The target is the addiction module HigA family antidote, from bacteria.

Target sequence: MTKAAGKKHPPISKPGHNNLRAIHPGEILREEFLIPAKLSANALAIGLRVPATRIGEIINERRSISPDTALRLARFFGGDAQSWLTLQQTYDLKKAELELWPTIEREVQPFQFAQVD

Starting binder sequence: MKTKEEIARELAEKLQEKKEEFEEYKKQMEEAIKNPKDAENQRIYHGNLLRARRVLAELQQLLDLYDPELPKIVLKVAEEYEKELEELKKEFMS

The two are predicted to dock like this:
């Protein structure tokens, strides 16, 4: 469905800008924790007592931060596990909306609840 | 059914809550930056940076819940906060 819209918005952000984009929490871990602390992924994995491949995949944005990892990060760096999990949830939902919503909208019909007169 | 005015009021209330959260986390970061080499201050700074990043993610959630024409103010607030975090990072690392 295409409309002739008389309104338009200015662009919210330029291509490649990360304002309001879904940010994988691995980017935050890499850019806001590891790099400023001069801490390698391997050294972090040792400190958290987890496999180094887990940390490597997280900071390369290929693996989610699980509740277990979030708790270990909160213990190690401070802050709280819930913030890591909210960042992960927000990223996952936004990515799923971009990738899956056209199919879901087409395949799944809204349920119609009964009307009460 | 919600009117456009009711939706706008809900957005303003939720936006105000997020602004108050962000400002508290920013205040904690600003205090920590006064003595940035202290280990406890580094933990306070990074912990509140993470929480501020959570608030920015939650502002994005607000954009997804409302008509795109309505949330221009949410985008503006989020852009301002991103700039403030960048300025704090420069000061912390100086």
């Amino acid at each position: 469905m295409t409309k002739a819209a008389g309104k338009k918005h200015p662009p919210i952000s330029k291509p490649g800008h990360n304002n309001l984009r879904a940010i994988h929490p691995g980017e935050i871990l890499r850019e806001e924790f590891l790099i400023p602390a001069k801490l390698s992924a391997n050294a972090l994995a040792i400190g958290l007592r987890v496999p180094a491949t887990r940390i490597g995949e997280i900071i390369n944005e290929r693996r989610s931060i699980s509740p277990d990892t979030a708790l270990r990060l909160a213990r190690f760096f401070g802050g709280d596990a819930q913030s890591w999990l909210t960042l992960q949830q927000t990223y996952d939902l936004k990515k799923a909306e971009l990738e899956l919503w056209p199919t879901i909208e087409r395949e799944v019909q809204p349920f119609q609840f009964a009307q009460v007169d | 059914m919600k009117t456009k005015e009711e939706i706008a009021r809900e957005l303003a209330e939720k936006l105000q809550e997020k602004k108050e959260e962000f400002e508290e986390y920013k205040k904690q970061m600003e205090e920590a930056i006064k003595n940035p080499k202290d280990a406890e201050n580094q933990r306070i700074y990074h912990g509140n940076l993470l929480r501020a990043r959570r608030v920015l993610a939650e502002l994005q959630q607000l954009l997804d819940l409302y008509d795109p024409e309505l949330p221009k103010i949410v985008l503006k607030v989020a852009e301002e906060y991103e700039k403030e975090l960048e300025e704090l990072k420069k000061e912390f690392m100086s």

Every structure here, like every gain, loss or tie in binding, is computed rather than measured.

## Variant 1: R54K

Our first parent, the design to beat, is the starting binder. Its R54, on helix 2, lies against target S83 and T86 and hydrogen bonds to S83. We can annotate R54K as probably neutral for predicted binding. Lysine keeps both neighbours without the hydrogen bond, so that bond seems dispensable. The parent stays, as it will unless a variant beats it.

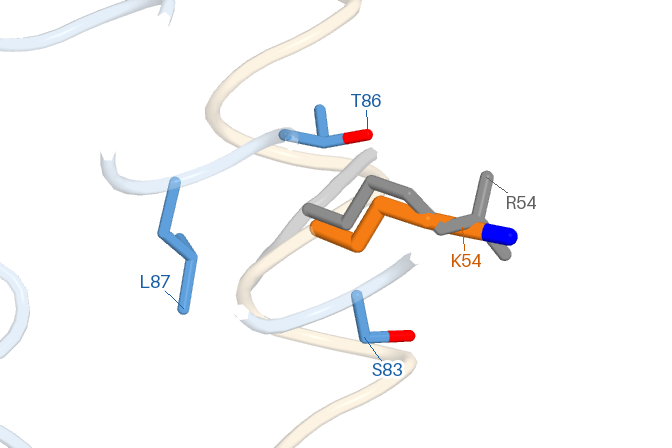
R54K, with the old side chain in gray, the new one in orange, and target S83, T86 and L87 in blue. Only one of the repeated predictions is pictured each time, with dashes for its possible hydrogen bonds; the description keeps to bonds found in a majority of the models.

## Variant 2: L50F/R51N/A57T/E69D

Along helix 2, L50 rests on target S83 and W84, R51 pairs with target D80, and A57 meets target T90. E69, on helix 3, has no steady partner. This variant's predicted grip is far looser than the parent's. It cannot be placed reliably, so we can only suspect crowding by the larger ring or loss of the salt bridge.

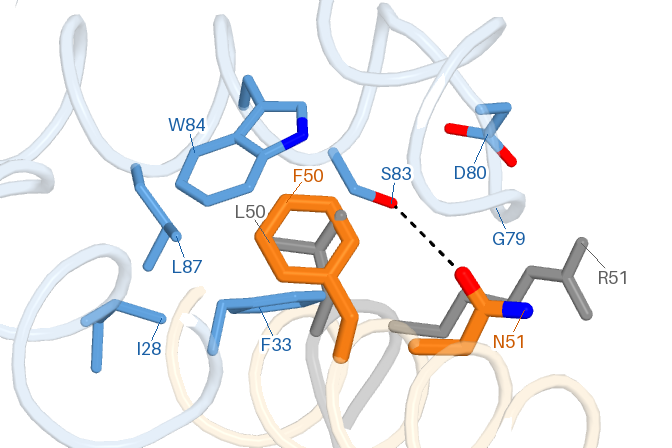
L50F/R51N beside target F33, D80, S83 and W84.

## Variant 3: K89R

Over on helix 3, K89 just grazes target E31 and E32. Computationally, the binder carrying K89R binds comparably to the parent. Arginine only brushes target E31, and trading one positive charge for another at the rim probably changes little.

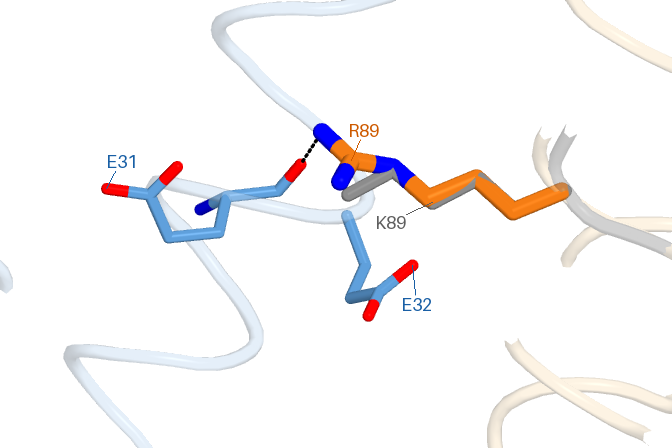
K89R near target E31 and E32, with the old binder laid onto the new pose.

## Variant 4: G47N/R53G/Q60R/K72H

Binder G47 skims target G79, while R53 leans on target I28 and forms a salt bridge with E32. Binder Q60 touches target L20 and R21, hydrogen bonding to the L20 backbone, and binder K72 makes no lasting contact. Following these mutations, the target is expected to be bound less well than by the parent.

N47 gains a hydrogen bond to the target's F77 backbone, but G53 loses the salt bridge and R60 the hydrogen bond. Binder R43 also releases the backbone of target R75 and F76. Any of these losses could contribute.

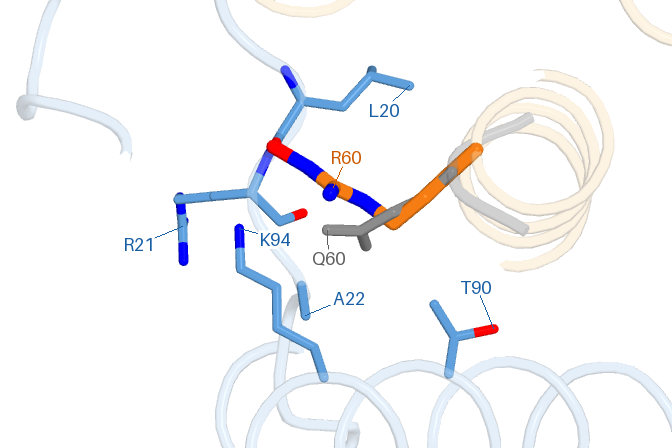
Q60R beside target L20, R21 and T90.

## Variant 5: Q61V

Further along helix 2, Q61 hydrogen bonds to target T90. Should the binder carry Q61V, its affinity is predicted to hold steady. Valine cannot make that bond and hardly reaches the threonine, which suggests the bond is worth little, perhaps because water can stand in.

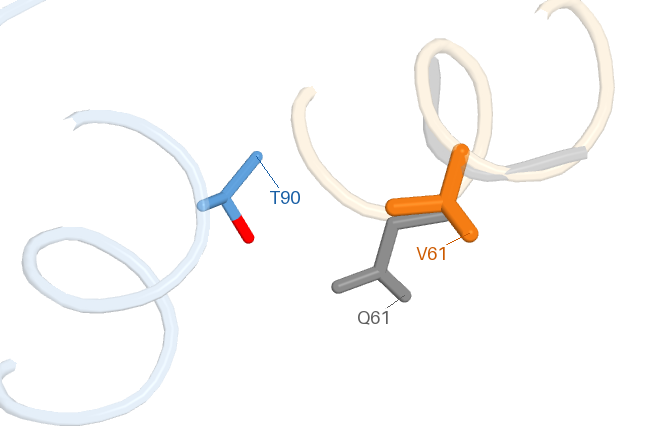
Q61V next to target T90, with the old binder laid onto the new pose.

## Variant 6: E58Y

E58, also on helix 2, makes only glancing contact with target T86. Basically, E58Y pushes predicted binding sharply downward. No dependable structure of the complex emerges, and the old contact doesn't explain so large an effect.

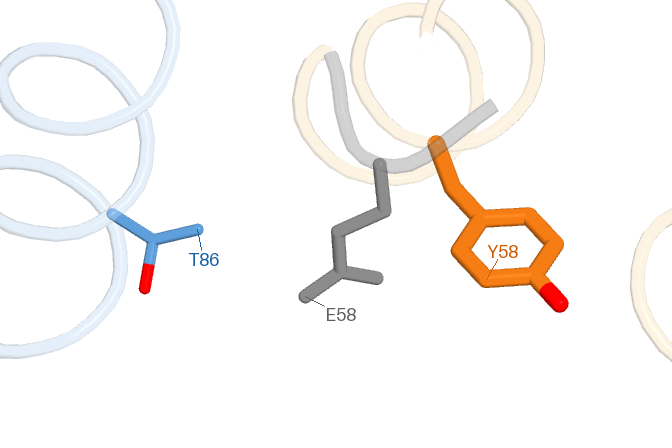
E58Y next to target T86.

## Variant 7: R53I/R54H/Q60I/E79S

Here we replace R53, partner of target I28 and E32, along with R54 and Q60, which hydrogen bond to target S83 and L20. Binder E79 merely skims target N19. The modelled grip is much looser than before, and no clear binding arrangement appears. Stripping several long polar side chains from helix 2 may remove too much support, though we can't single one out.

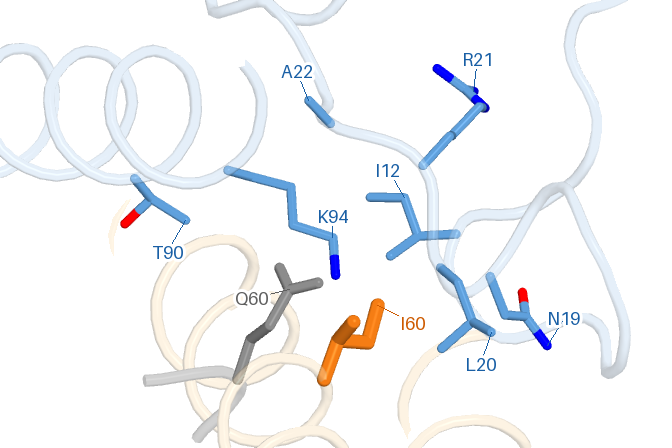
Q60I among target N19, L20, R21 and T90.

## Variant 8: R53V/R54Y/D64E/K72S

The same arginines change, facing target E32 and S83. So do binder D64, which pairs with target K94 near the like-charged E97, and binder K72, which has no regular partner. Computationally, this binder compares unfavorably with the parent. Its placement is uncertain, so we can't read new contacts. Losing R53 is a plausible cause, shared with variants 4 and 7, but other mutations accompany it each time.

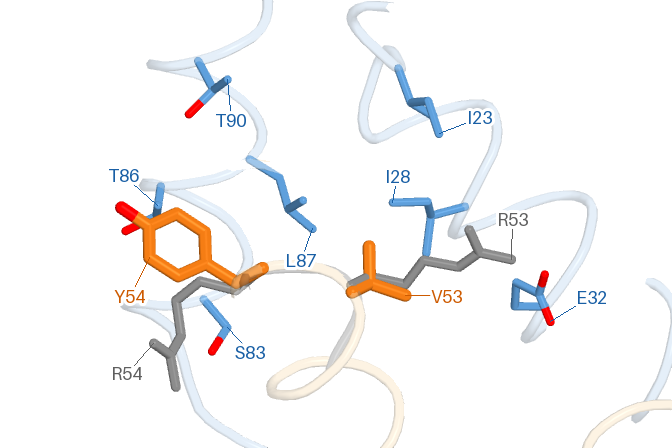
R53V/R54Y near target I28, E32, S83 and T86, with the variant laid onto the earlier design's pose.

## Variant 9: H46F

Early in helix 2, H46 sits against target F33 and hydrogen bonds to the E32 backbone. Following H46F, the target is predicted to be bound far better, and this becomes our parent.

Phenylalanine gives up the hydrogen bond but nestles among target F33, P36 and A37. Binder R43 now reaches target F77, and binder F92 reaches target P36, although D64 loses its salt bridge to target K94. This patch is nonpolar, so it likely suits a greasy ring better than a polar one.

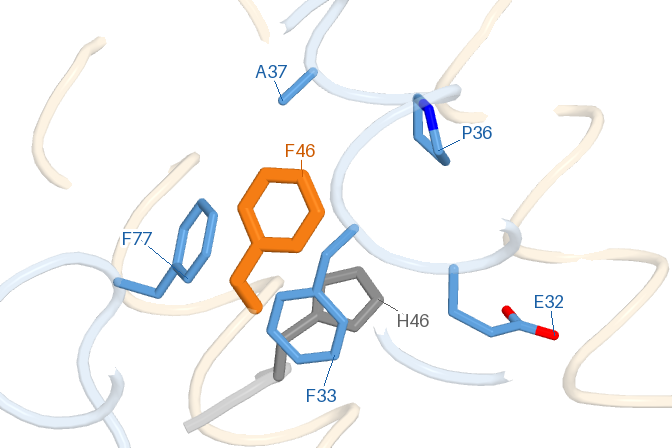
H46F among target F33, P36, A37 and F77.

## Variant 10: L50I/L63A/D67E/L75E

In the new parent, L50 contacts target F33, S83 and W84. Binder L63 and L75 both touch target L20, while D67, in a binder loop, has no stable partner. Should the binder carry all four mutations, its computed affinity rises, so we carry them forward.

I50 keeps the same neighbours, A63 shifts to target N18, and E67 grazes target I12. E75 stretches along target N18, N19 and L20 and hydrogen bonds to the N19 backbone, though Q60 loses its bond to target L20. A broader hold on this target loop may explain the gain, but the credit belongs to the set.

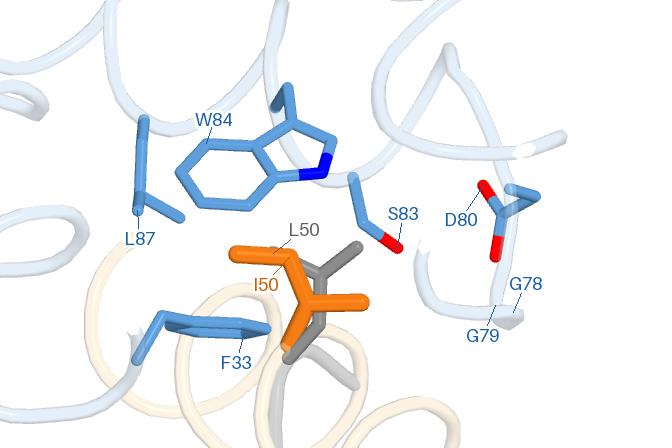
L50I beside target F33, S83 and W84.

## Variant 11: Q61S

We return to binder Q61, still hydrogen bonded to target T90. Basically, Q61S moves predicted binding nowhere. The short serine scarcely reaches the target, and as with valine, the bond appears optional.

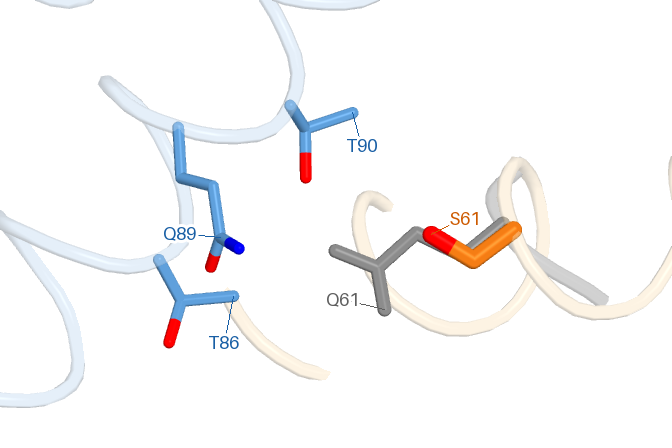
Q61S near target T86, Q89 and T90.

## Variant 12: F46T

Now threonine replaces the binder ring that covers target F33, P36 and A37. The prediction marks F46T as probably a worse binder. T46 touches target F33 and F77 and hydrogen bonds to the F77 backbone, but leaves P36 and A37. Binder R43 also loses its bond to target F76. A small polar side chain apparently can't make up for the ring's surface.

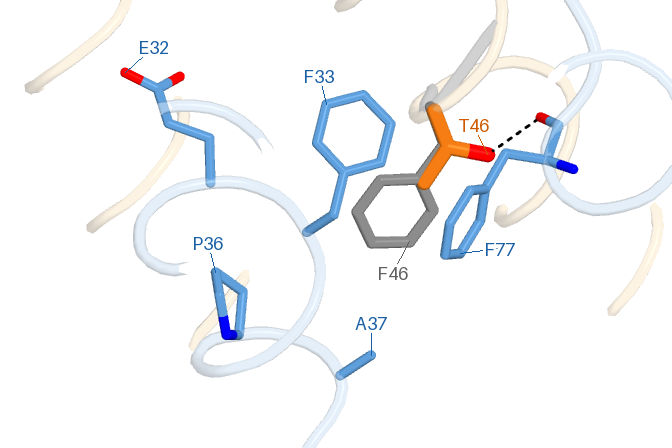
F46T among target F33, P36, A37 and F77.

## Variant 13: P71A

P71 sits early in the binder's helix 3, with no consistent target contact. Computationally, P71A compares favorably with the parent, and takes over that role.

Alanine itself only brushes target H17, but the backbones of binder A63 and Y66 now hydrogen bond to that histidine. The benefit is probably indirect: removing a rigid proline may let the neighbouring turn settle against the target.

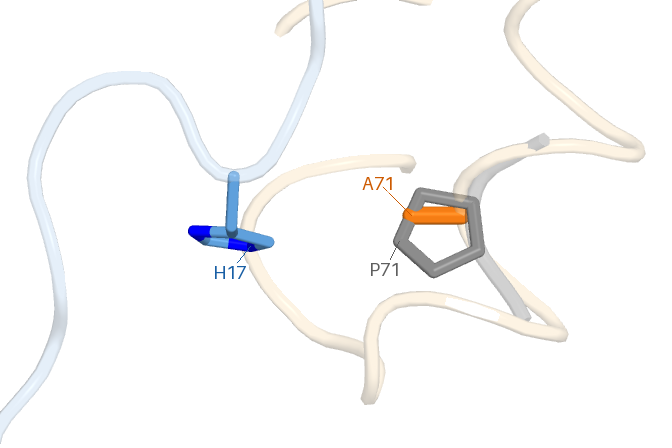
P71A near target H17.

## Variant 14: G47S/A57L/E58H/A63T

Binder G47 skims the target loop from F77 to G79, and binder A57 fits against target L87 and T90. E58 grazes target T86, while A63 meets target H17 and N18. This variant's expected grip is far looser than the parent's.

Yet S47 adds a hydrogen bond to the target's G79 backbone, T63 adds one to target N18, and L57 reaches target T86. Meanwhile H58 loses touch, F46 leaves target P36, and R53 leaves target L87. Enlarging small residues may shift helix 2 out of its seat, though the change at 58 could also matter.

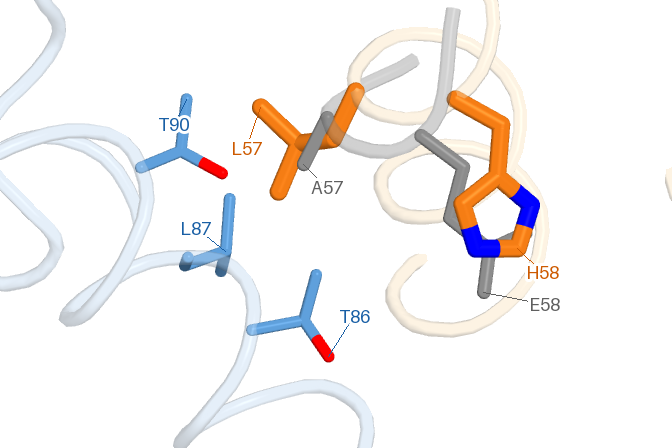
A57L/E58H beside target T86, L87 and T90.

## Variant 15: I50Q/A57I/D64E/F92R

Binder I50 lies against target F33, S83 and W84, and A57 against target L87 and T90. D64 engages target H17 and N18, and F92 covers target P36. Computationally, this binder falls far below the parent.

Q50 hydrogen bonds to the target's S83 backbone, I57 keeps its neighbours, E64 turns to target K94, and R92 nearly lets go of target P36. Burying a polar amide beside aromatic rings is plausibly costly, as is loosening the hold around target H17.

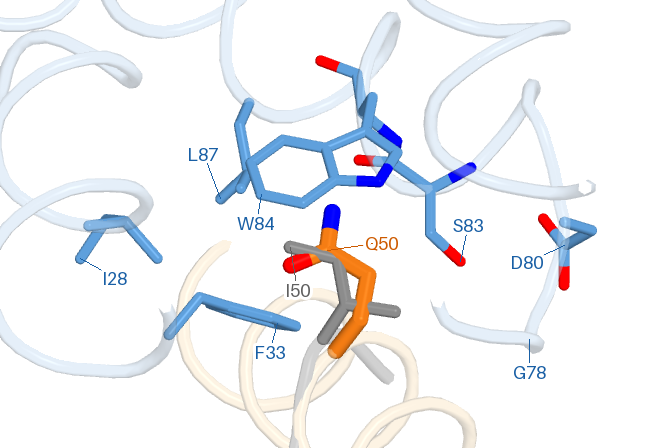
I50Q beside target F33, S83 and W84.

## Variant 16: F46M/L49F/R54K/M93A

Binder F46 now touches target F33, P36, A37 and F77. L49 meets target E32 and F33, R54 bonds to target S83, and M93 rests on target P36. Following these mutations, the target is predicted to be held less well.

F49 and K54 keep their neighbours, but M46 retains only target F33 and F77, A93 loses contact, and R53 loses its salt bridge to target E32. Since R54K alone is neutral in the starting design, thinner cover of the nonpolar patch is a likelier cause.

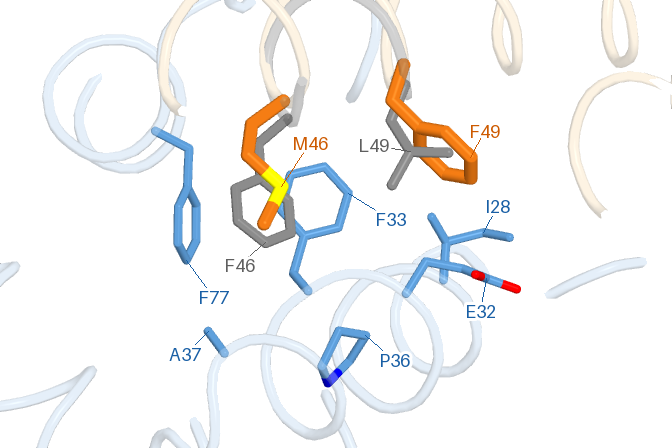
F46M/L49F near target E32, F33, P36 and F77.

## Variant 17: D38N/E40K/E58D/E86K

Of these acidic binder residues, only E58 reaches the target, lightly, at T86. Should the binder carry all four mutations, its modelled affinity stays level. K86, on helix 3, forms a salt bridge with target E32, while R54 loses its hydrogen bond to target S83. These may cancel, or both may count for little.

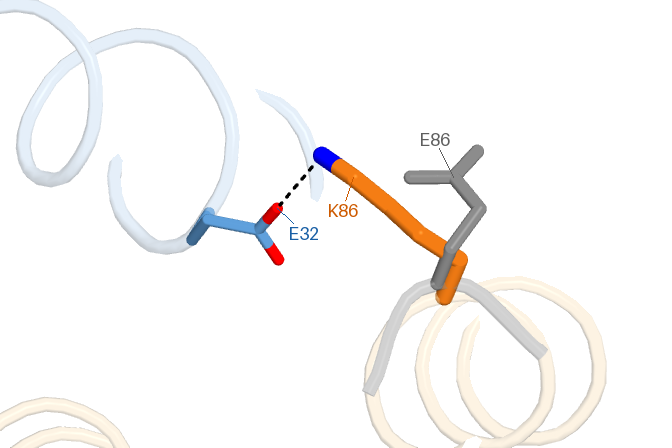
E86K next to target E32.

## Variant 18: F46R/E58K/L65F/E75V

Binder F46 occupies the nonpolar patch, and E75 follows the target loop from N18 to L20. Binder E58 and L65 brush target T86 and H17, respectively. Basically, this set pushes computed binding downward.

R46 misses target P36 and A37, V75 loses the bond to target N19, K58 settles on target T86, and F65 has no steady contact. A charge in the greasy patch and a lost backbone bond are both reasonable suspects.

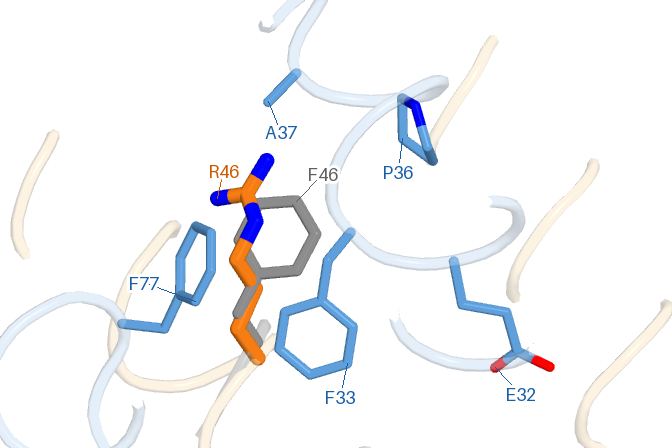
F46R among target F33, P36, A37 and F77.

## Variant 19: F46Y

This mutation adds a hydroxyl to the binder ring lying among target F33, P36, A37 and F77. We annotate F46Y as probably neutral in the prediction, so phenylalanine stays. Tyrosine keeps target F33, gives up P36 and F77, and hydrogen bonds to the A37 backbone. That bond may repay the lost packing while the ring is preserved.

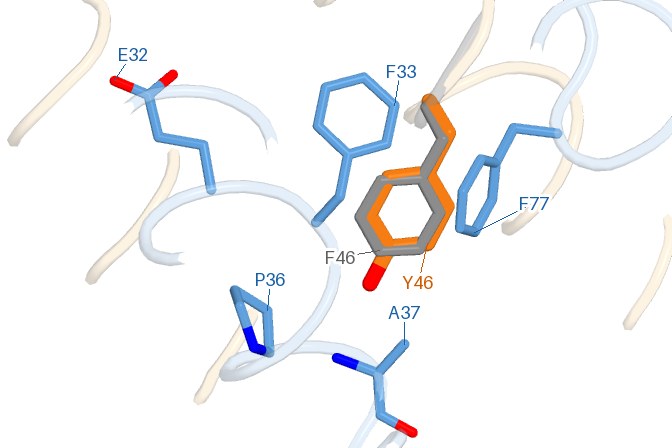
F46Y among target F33, P36, A37 and F77.

## What this target wants

The best design is variant 13, carrying H46F/L50I/L63A/D67E/P71A/L75E. It is predicted to bind far better than the start, with a confidently modelled interface.

Final sequence: MKTKEEIARELAEKLQEKKEEFEEYKKQMEEAIKNPKDAENQRIYFGNLIRARRVLAELQQLADLYEPELAKIVEKVAEEYEKELEELKKEFMS

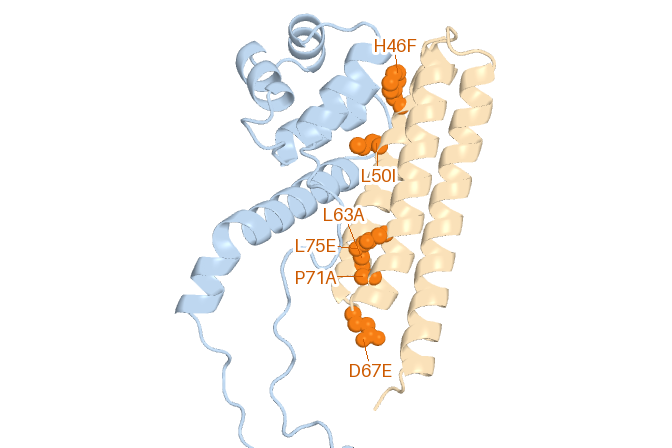
The whole final complex, with the target pale blue, the binder pale orange, and side chains that differ from the start as orange spheres.

The predictions favor a binder whose helix 2 carries most of the interface. The clearest preference is a six-membered aromatic ring at position 46, phenylalanine or tyrosine, against target F33, with binder F92 and M93 covering nearby target P36. Grouped mutations suggest, less firmly, isoleucine or leucine at 50 and small residues at 47 and 57.

Around that core, the favored design keeps R43 on the backbone of target R75 and F76, R51 with target D80, and R53 with target E32. It holds the target loop from H17 to L20 through binder Q60, A63, D64, Y66 and E75, helped by alanine in place of proline at 71. The hydrogen bonds from binder positions 54 and 61 appear negotiable.

The predictions disfavor histidine or threonine at 46 and tyrosine at 58. They also go against combinations that put methionine or arginine at 46, remove R53, enlarge A57, or make position 50 polar or aromatic. Several of those variants gain hydrogen bonds and still lose predicted affinity, so the fit of the nonpolar core seems to come first.